Mutational analysis of a nanobody designed against a bacterial chitooligosaccharide deacetylase

The starting design was a 122-residue nanobody (VHH) that rested all three of its CDR loops on a patch of helices and loops of a bacterial chitooligosaccharide deacetylase. All structures and binding outcomes described here came from computation, not measurement. Residues are numbered sequentially along each chain, not by an antibody scheme.

Target sequence: MLSFDFDAETLWLSRDPDNARRPGTLSQGSYGSKVGVPMILEVLSDAGVMATFFVPGWTAEKHSGRLEMIVAKGHEVGHHGYLHEWVNPDQPEQEEEILVKGLEALKKTVGIVPTGYRSPAWETSPNMIGLLKRYSFFYDSSFMDTVNPYRHHLEDGSDGPIELPVHWSLDDAPFALFSVRAPRTIVTNDHILKVWQDEFREIYRWGGLFNLTMHPQVIGRPSRIALLREFIQWIQTFPGVWFAQGHQIAEAWDKSEN

Starting nanobody: QVQLQESGGGLVQAGGSLRLSCAASGSLSSNNIMGWYRQAPGKEREFVATIQSRGRTDYADSVKGRFTISRDNAKNTVYLQMNSLKPEDTAVYYCAVNLNGYSLREENFDYWGQGTQVTVSS

Co-folded model of the target and the binder:
Amino acid sequence: MLSFDFDAETLWLSRDPDNARRPGTLSQGSYGSKVGVPMILEVLSDAGVMATFFVPGWTAEKHSGRLEMIVAKGHEVGHHGYLHEWVNPDQPEQEEEILVKGLEALKKTVGIVPTGYRSPAWETSPNMIGLLKRYSFFYDSSFMDTVNPYRHHLEDGSDGPIELPVHWSLDDAPFALFSVRAPRTIVTNDHILKVWQDEFREIYRWGGLFNLTMHPQVIGRPSRIALLREFIQWIQTFPGVWFAQGHQIAEAWDKSEN
Amino acid sequence: QVQLQESGGGLVQAGGSLRLSCAASGSLSSNNIMGWYRQAPGKEREFVATIQSRGRTDYADSVKGRFTISRDNAKNTVYLQMNSLKPEDTAVYYCAVNLNGYSLREENFDYWGQGTQVTVSS
Repeated sequence: MLSFDFDAETLWLSRDPDNARRPGTLSQGSYGSKVGVPMILEVLSDAGVMATFFVPGWTAEKHSGRLEMIVAKGHEVGHHGYLHEWVNPDQPEQEEEILVKGLEALKKTVGIVPTGYRSPAWETSPNMIGLLKRYSFFYDSSFMDTVNPYRHHLEDGSDGPIELPVHWSLDDAPFALFSVRAPRTIVTNDHILKVWQDEFREIYRWGGLFNLTMHPQVIGRPSRIALLREFIQWIQTFPGVWFAQGHQIAEAWDKSEN
Repeated sequence: QVQLQESGGGLVQAGGSLRLSCAASGSLSSNNIMGWYRQAPGKEREFVATIQSRGRTDYADSVKGRFTISRDNAKNTVYLQMNSLKPEDTAVYYCAVNLNGYSLREENFDYWGQGTQVTVSS
């Protein structure tokens, strides 16, 4: 599964309201819409593969032209909150309001009613799975407790959404998202590629789910888009690999378990 | 391949009610959207209502509060209960299904019924 969190400016707007007055800071996110998304769509098209984009409601409203490009290419669109707000476990009403606002934004801008969810920063709450069921979500992609898909169950024993697990080792941001306020080493492509290839080889041996999380403002940088192209081509040398969207993986897993 | 069969259309007086049915046969995905579009003479086809396999409903503003969509997953059948009908509701009503389960975009509906005529007299 190739997946992209299309955060745009929401990553900075959600951390500090004062960033709304800081066009240099916001330009880090604007790159994802302006350059990153078009470049990613070209790479995916040239490779003949489909992906999933998790889109905050604010991004859908501000970057609807780019989101239209994603939808027109046949990529899945999932829910990624509204302004990339971190879920607050003490505020369940706010959690629901954010979910509804994101649903309405995607519907109004591009006619999408997502059945896939990924929580901003993978922050979760005790209420999230129940909310996802209530709003008819098919799958979630925010938990790190397994490699392979599984089904959530509510306290009453009823079926919840399917989980498509994630992990920080299968994310571009931990390696390549620099911030002046939280600096980290800008690592080489060879470092990132080695981690992802080692994970892919072992998961391929298991016959498991390889769920890669990327950010258009990160993977869409000049050298990083070349890394994505190279990595996709390398995966395509393996027999029996299925490049699938999140809803397709959830469907196939559900059928295999019943 | 999916085949759709509409029923329940007809002539009704303004303020009256009708119930449309659409039965699907063939290979449906477990995560799908079934719904209704309508086309009045000389107009473009327009969205009416949809229901996801897990029960989420969406309505056009012009029918919200008057129409209710429901489904029976065991029968792969969708229903449209139309109440407080108006002359402007006069159209051919088309059943449609989307196998991706997440798009309301007309171009993403993979299969369409032949339509059923609804006529609301003043």

In CDR1, Ser30 and Asn31 hydrogen-bonded to the target's Glu251, and Asn31 also engaged Thr115 and Phe138. In CDR2, Gln52 bonded to the backbone of the target's Val113, Arg54 and Arg56 bonded to Ser136, and Asp58 formed a salt bridge with Lys107. In CDR3, Tyr102 and Leu104 paired backbone to backbone with the target's Val113 and Gly111, respectively, while Arg105 formed a salt bridge with Glu68. Each mutant was made from, and compared with, the best design so far, termed the baseline.

The mutant S30R/N100A scored above the starting design. Arg30 kept the backbone hydrogen bond to the target's Glu251 and gave up serine's side-chain bond, but reached further along that helix, packing against Glu251, Asp254 and Lys255 and forming both a salt bridge and a hydrogen bond with Asp254. Position 100 only grazed the target's His247 before and after. A long cation beside acidic residues was the likelier source of the gain, although the mutations were not separated. Both were carried into the new baseline.

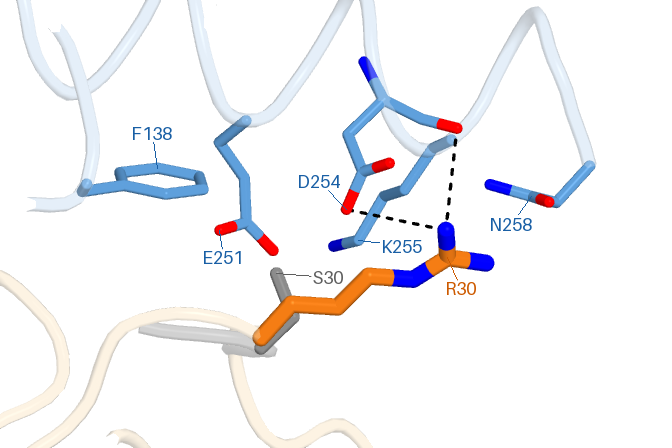
S30R beside the target's Glu251, Asp254 and Lys255, with the old side chain in gray, the new one in orange and target residues in blue. Each close-up shows one of several predicted models, with close polar atoms joined by dashes; the description keeps to bonds found in a majority of the models.

R56I/L104F was predicted to be strongly deleterious, and no reliable binding mode emerged. In the baseline, Arg56 lay against the target's Val113 and bonded to Ser136, while Leu104 packed on Lys107 and Val113. Losing arginine's reach or crowding that surface with a phenyl ring could each have been responsible.

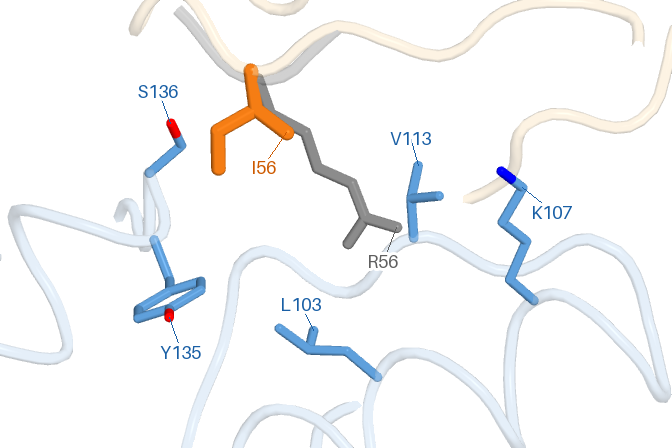
R56I, laid onto the baseline pose, near the target's Lys107, Val113, Tyr135 and Ser136.

D58I/G101R/Y102N scored far below the baseline and could not be placed on the target with confidence. It removed the charge that paired Asp58 with the target's Lys107 and the Tyr102 ring that covered Glu76, Ile112 and His247. It also put a bulky residue where Gly101 had skimmed Val113 and Thr115. Any of these changes might have contributed.

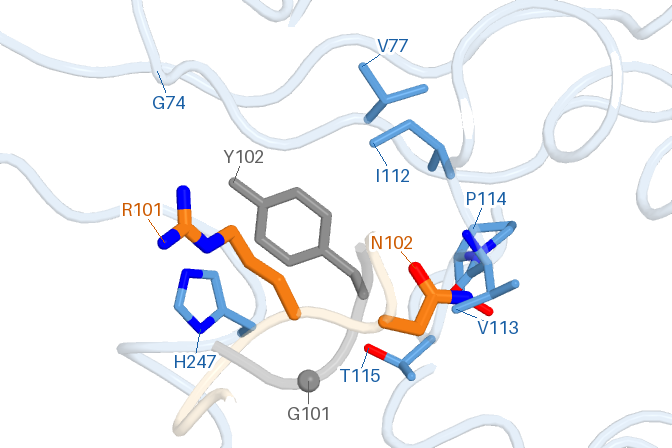
Y102N and G101R, superimposed on the baseline pose, with the target's Ile112, Val113, Thr115 and His247.

Q52E/Y102S/S103Y was expected to hurt considerably, and its position on the target was uncertain. Glutamate lacks the amide with which Gln52 donated a hydrogen bond to the target's Val113 backbone, and serine is too small to replace the packing of Tyr102. A new ring at position 103, previously a marginal contact, evidently did not compensate.

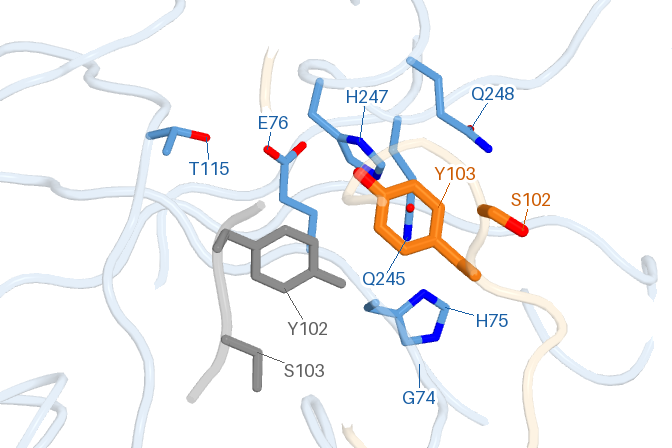
Y102S and S103Y, overlaid on the baseline pose, near the target's His75, Glu76 and His247.

For G55M/G101I/L104I, much weaker binding was predicted, with no dependable model of the complex. Ile104 was a conservative replacement for the leucine lying on the target's Lys107 and Val113. The glycines had made only glancing contact, Gly55 with the target's Ser136 and Gly101 with Val113 and Thr115, but larger residues there may have lacked room or strained the loops.

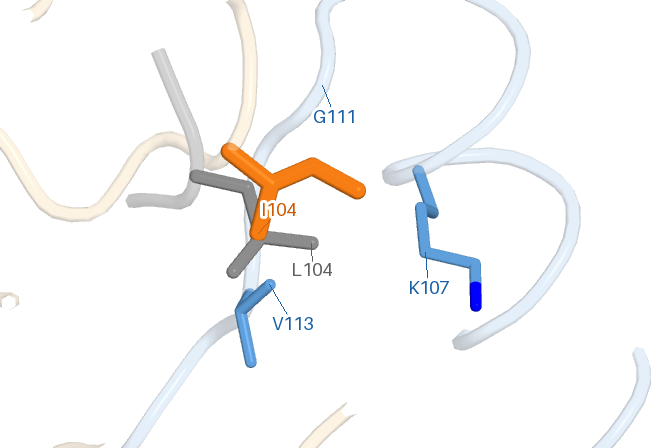
L104I with the target's Lys107, Gly111 and Val113.

S29G/N31S/G55N scored well below the baseline. Ser31 still touched the target's Phe138 but lost asparagine's contacts with Thr115 and the backbone hydrogen bond to Glu251. Arg30 also let go of Lys255 and the Asp254 backbone, and Gln52 lost its bond to Val113. Positions 29 and 55 made little contact in either design, so the shorter residue at 31 was a plausible cause, though an effect of Asn55 on loop shape remained possible.

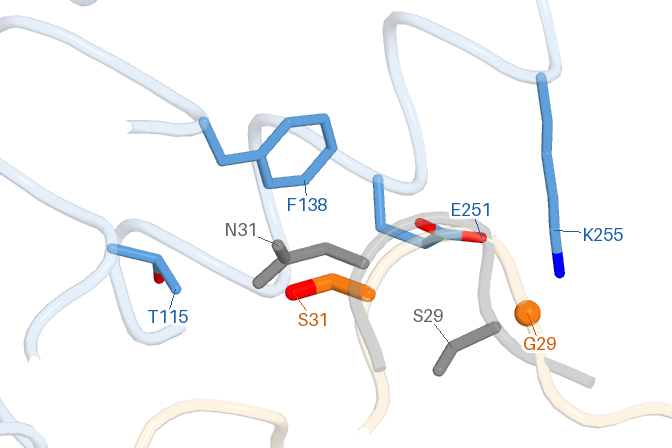
N31S and S29G near the target's Thr115, Phe138, Glu251 and Lys255.

N31H/R54Y/S103R was predicted to bind far more weakly, and its docking was unresolved. The mutations replaced Asn31, which bonded to the target's Thr115, and Arg54, which packed on Ser136 and Phe138 and bonded to the Phe137 backbone. They also enlarged the peripheral Ser103. Removing Arg54 from the vicinity of the target's like-charged Arg151 was apparently not enough to offset these changes.

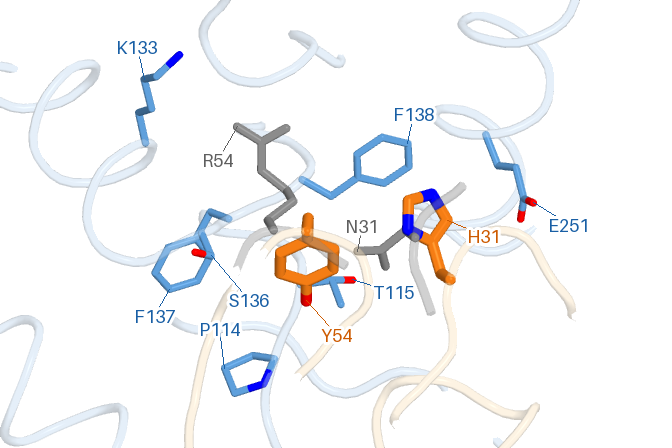
R54Y and N31H beside the target's Thr115, Ser136, Phe137 and Phe138.

A large drop was computed for R30W/R56N/L104Y, which gave no trustworthy complex. Tryptophan could not reproduce the salt bridge from Arg30 to the target's Asp254, asparagine shortened the side chain that had rested on Val113, and tyrosine may have been too large for the site of Leu104.

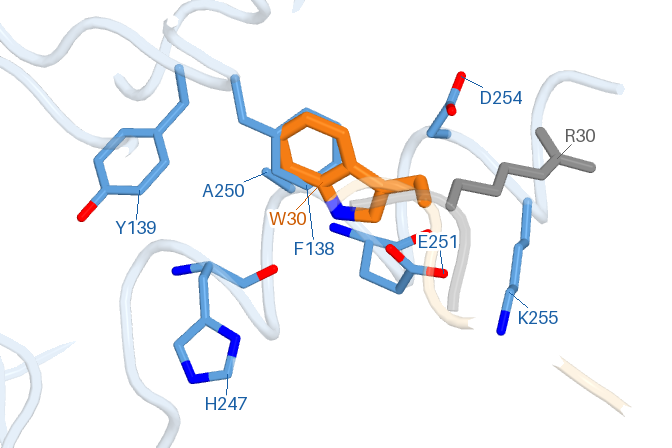
R30W, placed on the baseline pose, with the target's Phe138, Glu251, Asp254 and Lys255.

R30L/L104V was expected to hurt substantially. Leu30 still packed on the target's Glu251, Asp254 and Lys255, but lost the salt bridge and hydrogen bond to Asp254. Val104 kept the backbone pairing with Gly111 and packed on Gly111 and Val113, yet no longer reached Lys107. A new bond from Ser103 to the Gly111 backbone did not make up the difference, suggesting that charge at 30, length at 104, or both mattered.

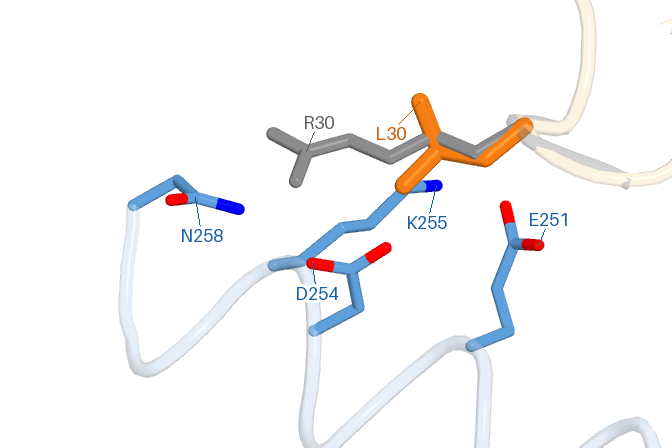
R30L next to the target's Glu251, Asp254 and Lys255.

R30L/N31L/Y102H also scored far below the baseline. Here Leu30 lost the target's Asp254 altogether, and Leu31 retained only packing on Phe138. His102 preserved the backbone bond to Val113 and contact with His247, but its smaller ring no longer covered Glu76 or Ile112. Gln52 and Arg56 lost contacts as well, so the interface appeared to loosen across all three loops.

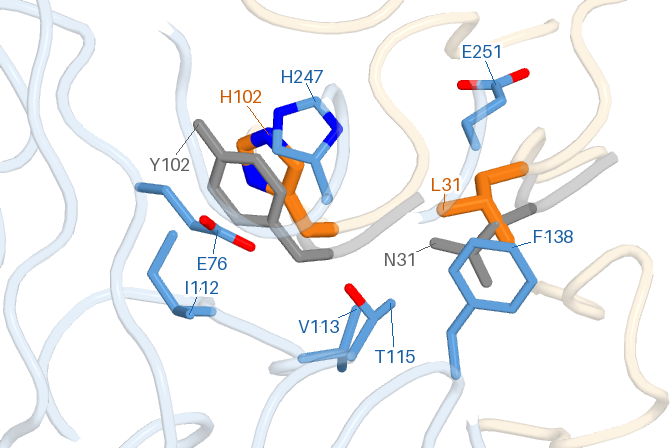
Y102H and N31L with the target's Glu76, Ile112, Thr115, Phe138 and His247.

S29G/R30E/N31P was predicted to be highly deleterious. Glu30 placed a negative charge near the target's Asp254, turning an attraction into a probable repulsion. Pro31 packed on Thr115 and Phe138 but, having neither a polar side chain nor a backbone NH, lost the hydrogen bonds to Thr115 and Glu251. Position 29 remained peripheral.

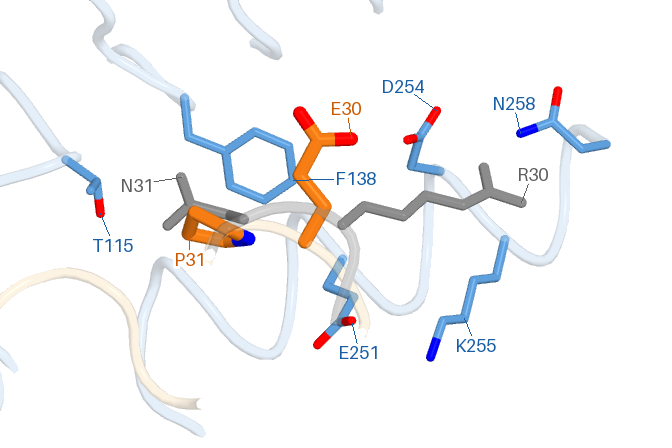
R30E and N31P near the target's Thr115, Phe138, Glu251 and Asp254.

N31R/S103I/R105H fell far below the baseline score, without a well-defined binding orientation. Arginine may have been too long for the place Asn31 held against the target's Thr115 and Phe138, and Ile103 added bulk beside the Gly111 to Val113 segment. Histidine, short and mostly neutral, was unlikely to sustain the salt bridge from Arg105 to the target's Glu68 or its bond to the Val110 backbone.

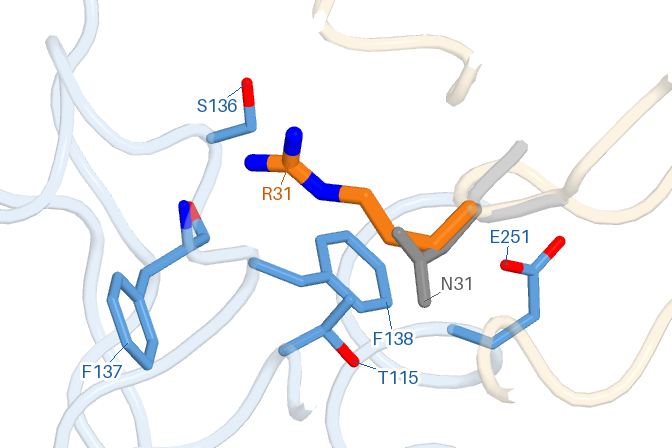
N31R, modelled onto the baseline pose, with the target's Thr115, Ser136, Phe138 and Glu251.

I33L/Y102W was predicted to be about neutral. Trp102 preserved tyrosine's packing on the target's Glu76, Ile112 and His247 and the backbone bond to Val113, and additionally reached His75. Leu33, like isoleucine, only brushed Val113. The site thus seemed to accept a larger aromatic ring without clear benefit, and the baseline was retained.

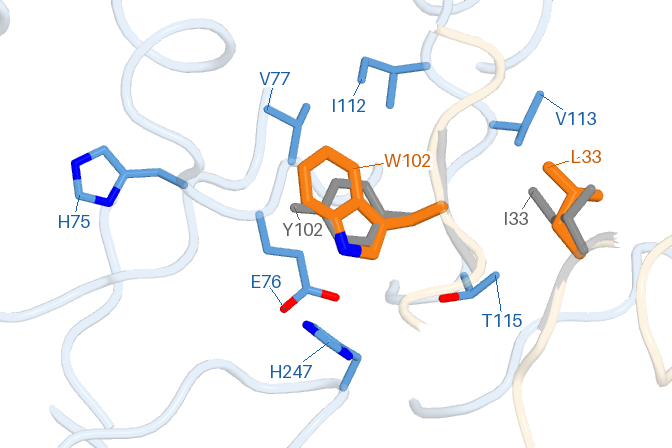
Y102W and I33L with the target's His75, Glu76, Ile112, Val113 and His247.

I33L/Q52L/L104I was predicted to bind more tightly than the baseline. Leu52 exchanged glutamine's hydrogen bond to the target's Val113 backbone for packing on Thr115. Arg56, though unmutated, stopped packing on Val113 and instead bonded to the backbone of Val113, Pro114 and Tyr135, perhaps using room vacated by the glutamine amide. Ile104 kept leucine's contacts and added packing on Gly111, while Leu33 remained marginal. No mutation could be credited alone, but the result suggested that the glycine substitutions had been the liability in G55M/G101I/L104I. All three mutations were kept.

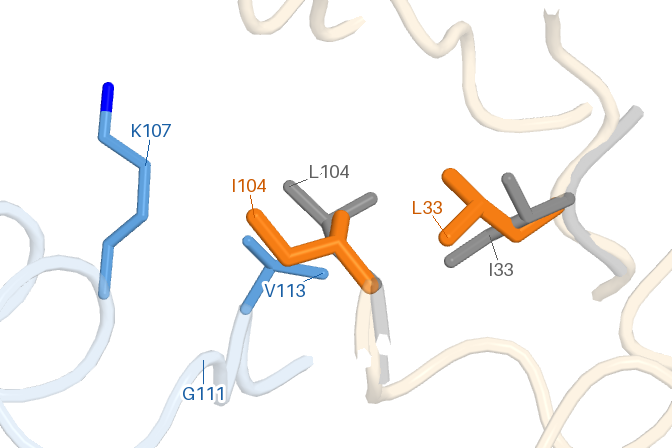
L104I and I33L near the target's Lys107, Gly111 and Val113.

This mutant, S30R/I33L/Q52L/N100A/L104I relative to the start, was the best design overall. It scored above the starting nanobody, and its interface was predicted with confidence.

Final nanobody: QVQLQESGGGLVQAGGSLRLSCAASGSLSRNNLMGWYRQAPGKEREFVATILSRGRTDYADSVKGRFTISRDNAKNTVYLQMNSLKPEDTAVYYCAVNLAGYSIREENFDYWGQGTQVTVSS

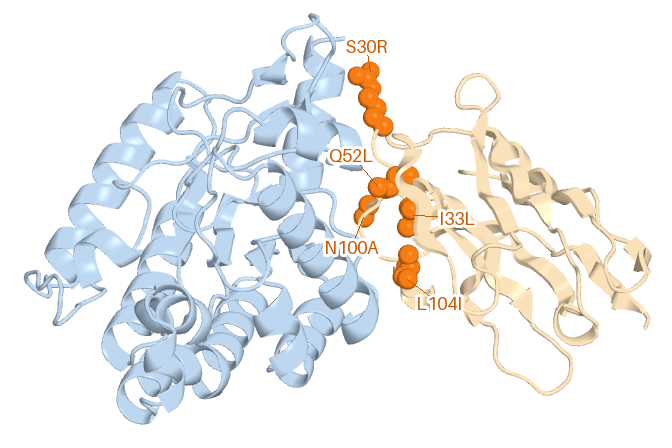
The final complex, with the target in pale blue, the nanobody in pale orange and the side chains that differ from the start as orange spheres.

Overall, the predictions favored a binder that paired its CDR3 backbone with the target's Gly111 and Val113, using a large aromatic residue at 102 (tyrosine or tryptophan) and an aliphatic residue at 104 long enough to reach Lys107 (leucine or isoleucine). Complementary charges flanked this core, with the binder's Arg30 facing Asp254, Asp58 facing Lys107 and Arg105 facing Glu68. The favored design also kept Asn31 for hydrogen bonding to the target's Thr115, Arg54 against Ser136 and Phe138, and Leu52 on Thr115 alongside an Arg56 that bonded to exposed target backbone. The predictions disfavored mutants with an uncharged or acidic residue replacing Arg30, any tested substitute for Asn31, a smaller residue at 102, valine or an aromatic ring at 104, or added bulk at Gly55, Gly101 or Ser103. Because mutations were always tested in combination, these single-position preferences remained inferences.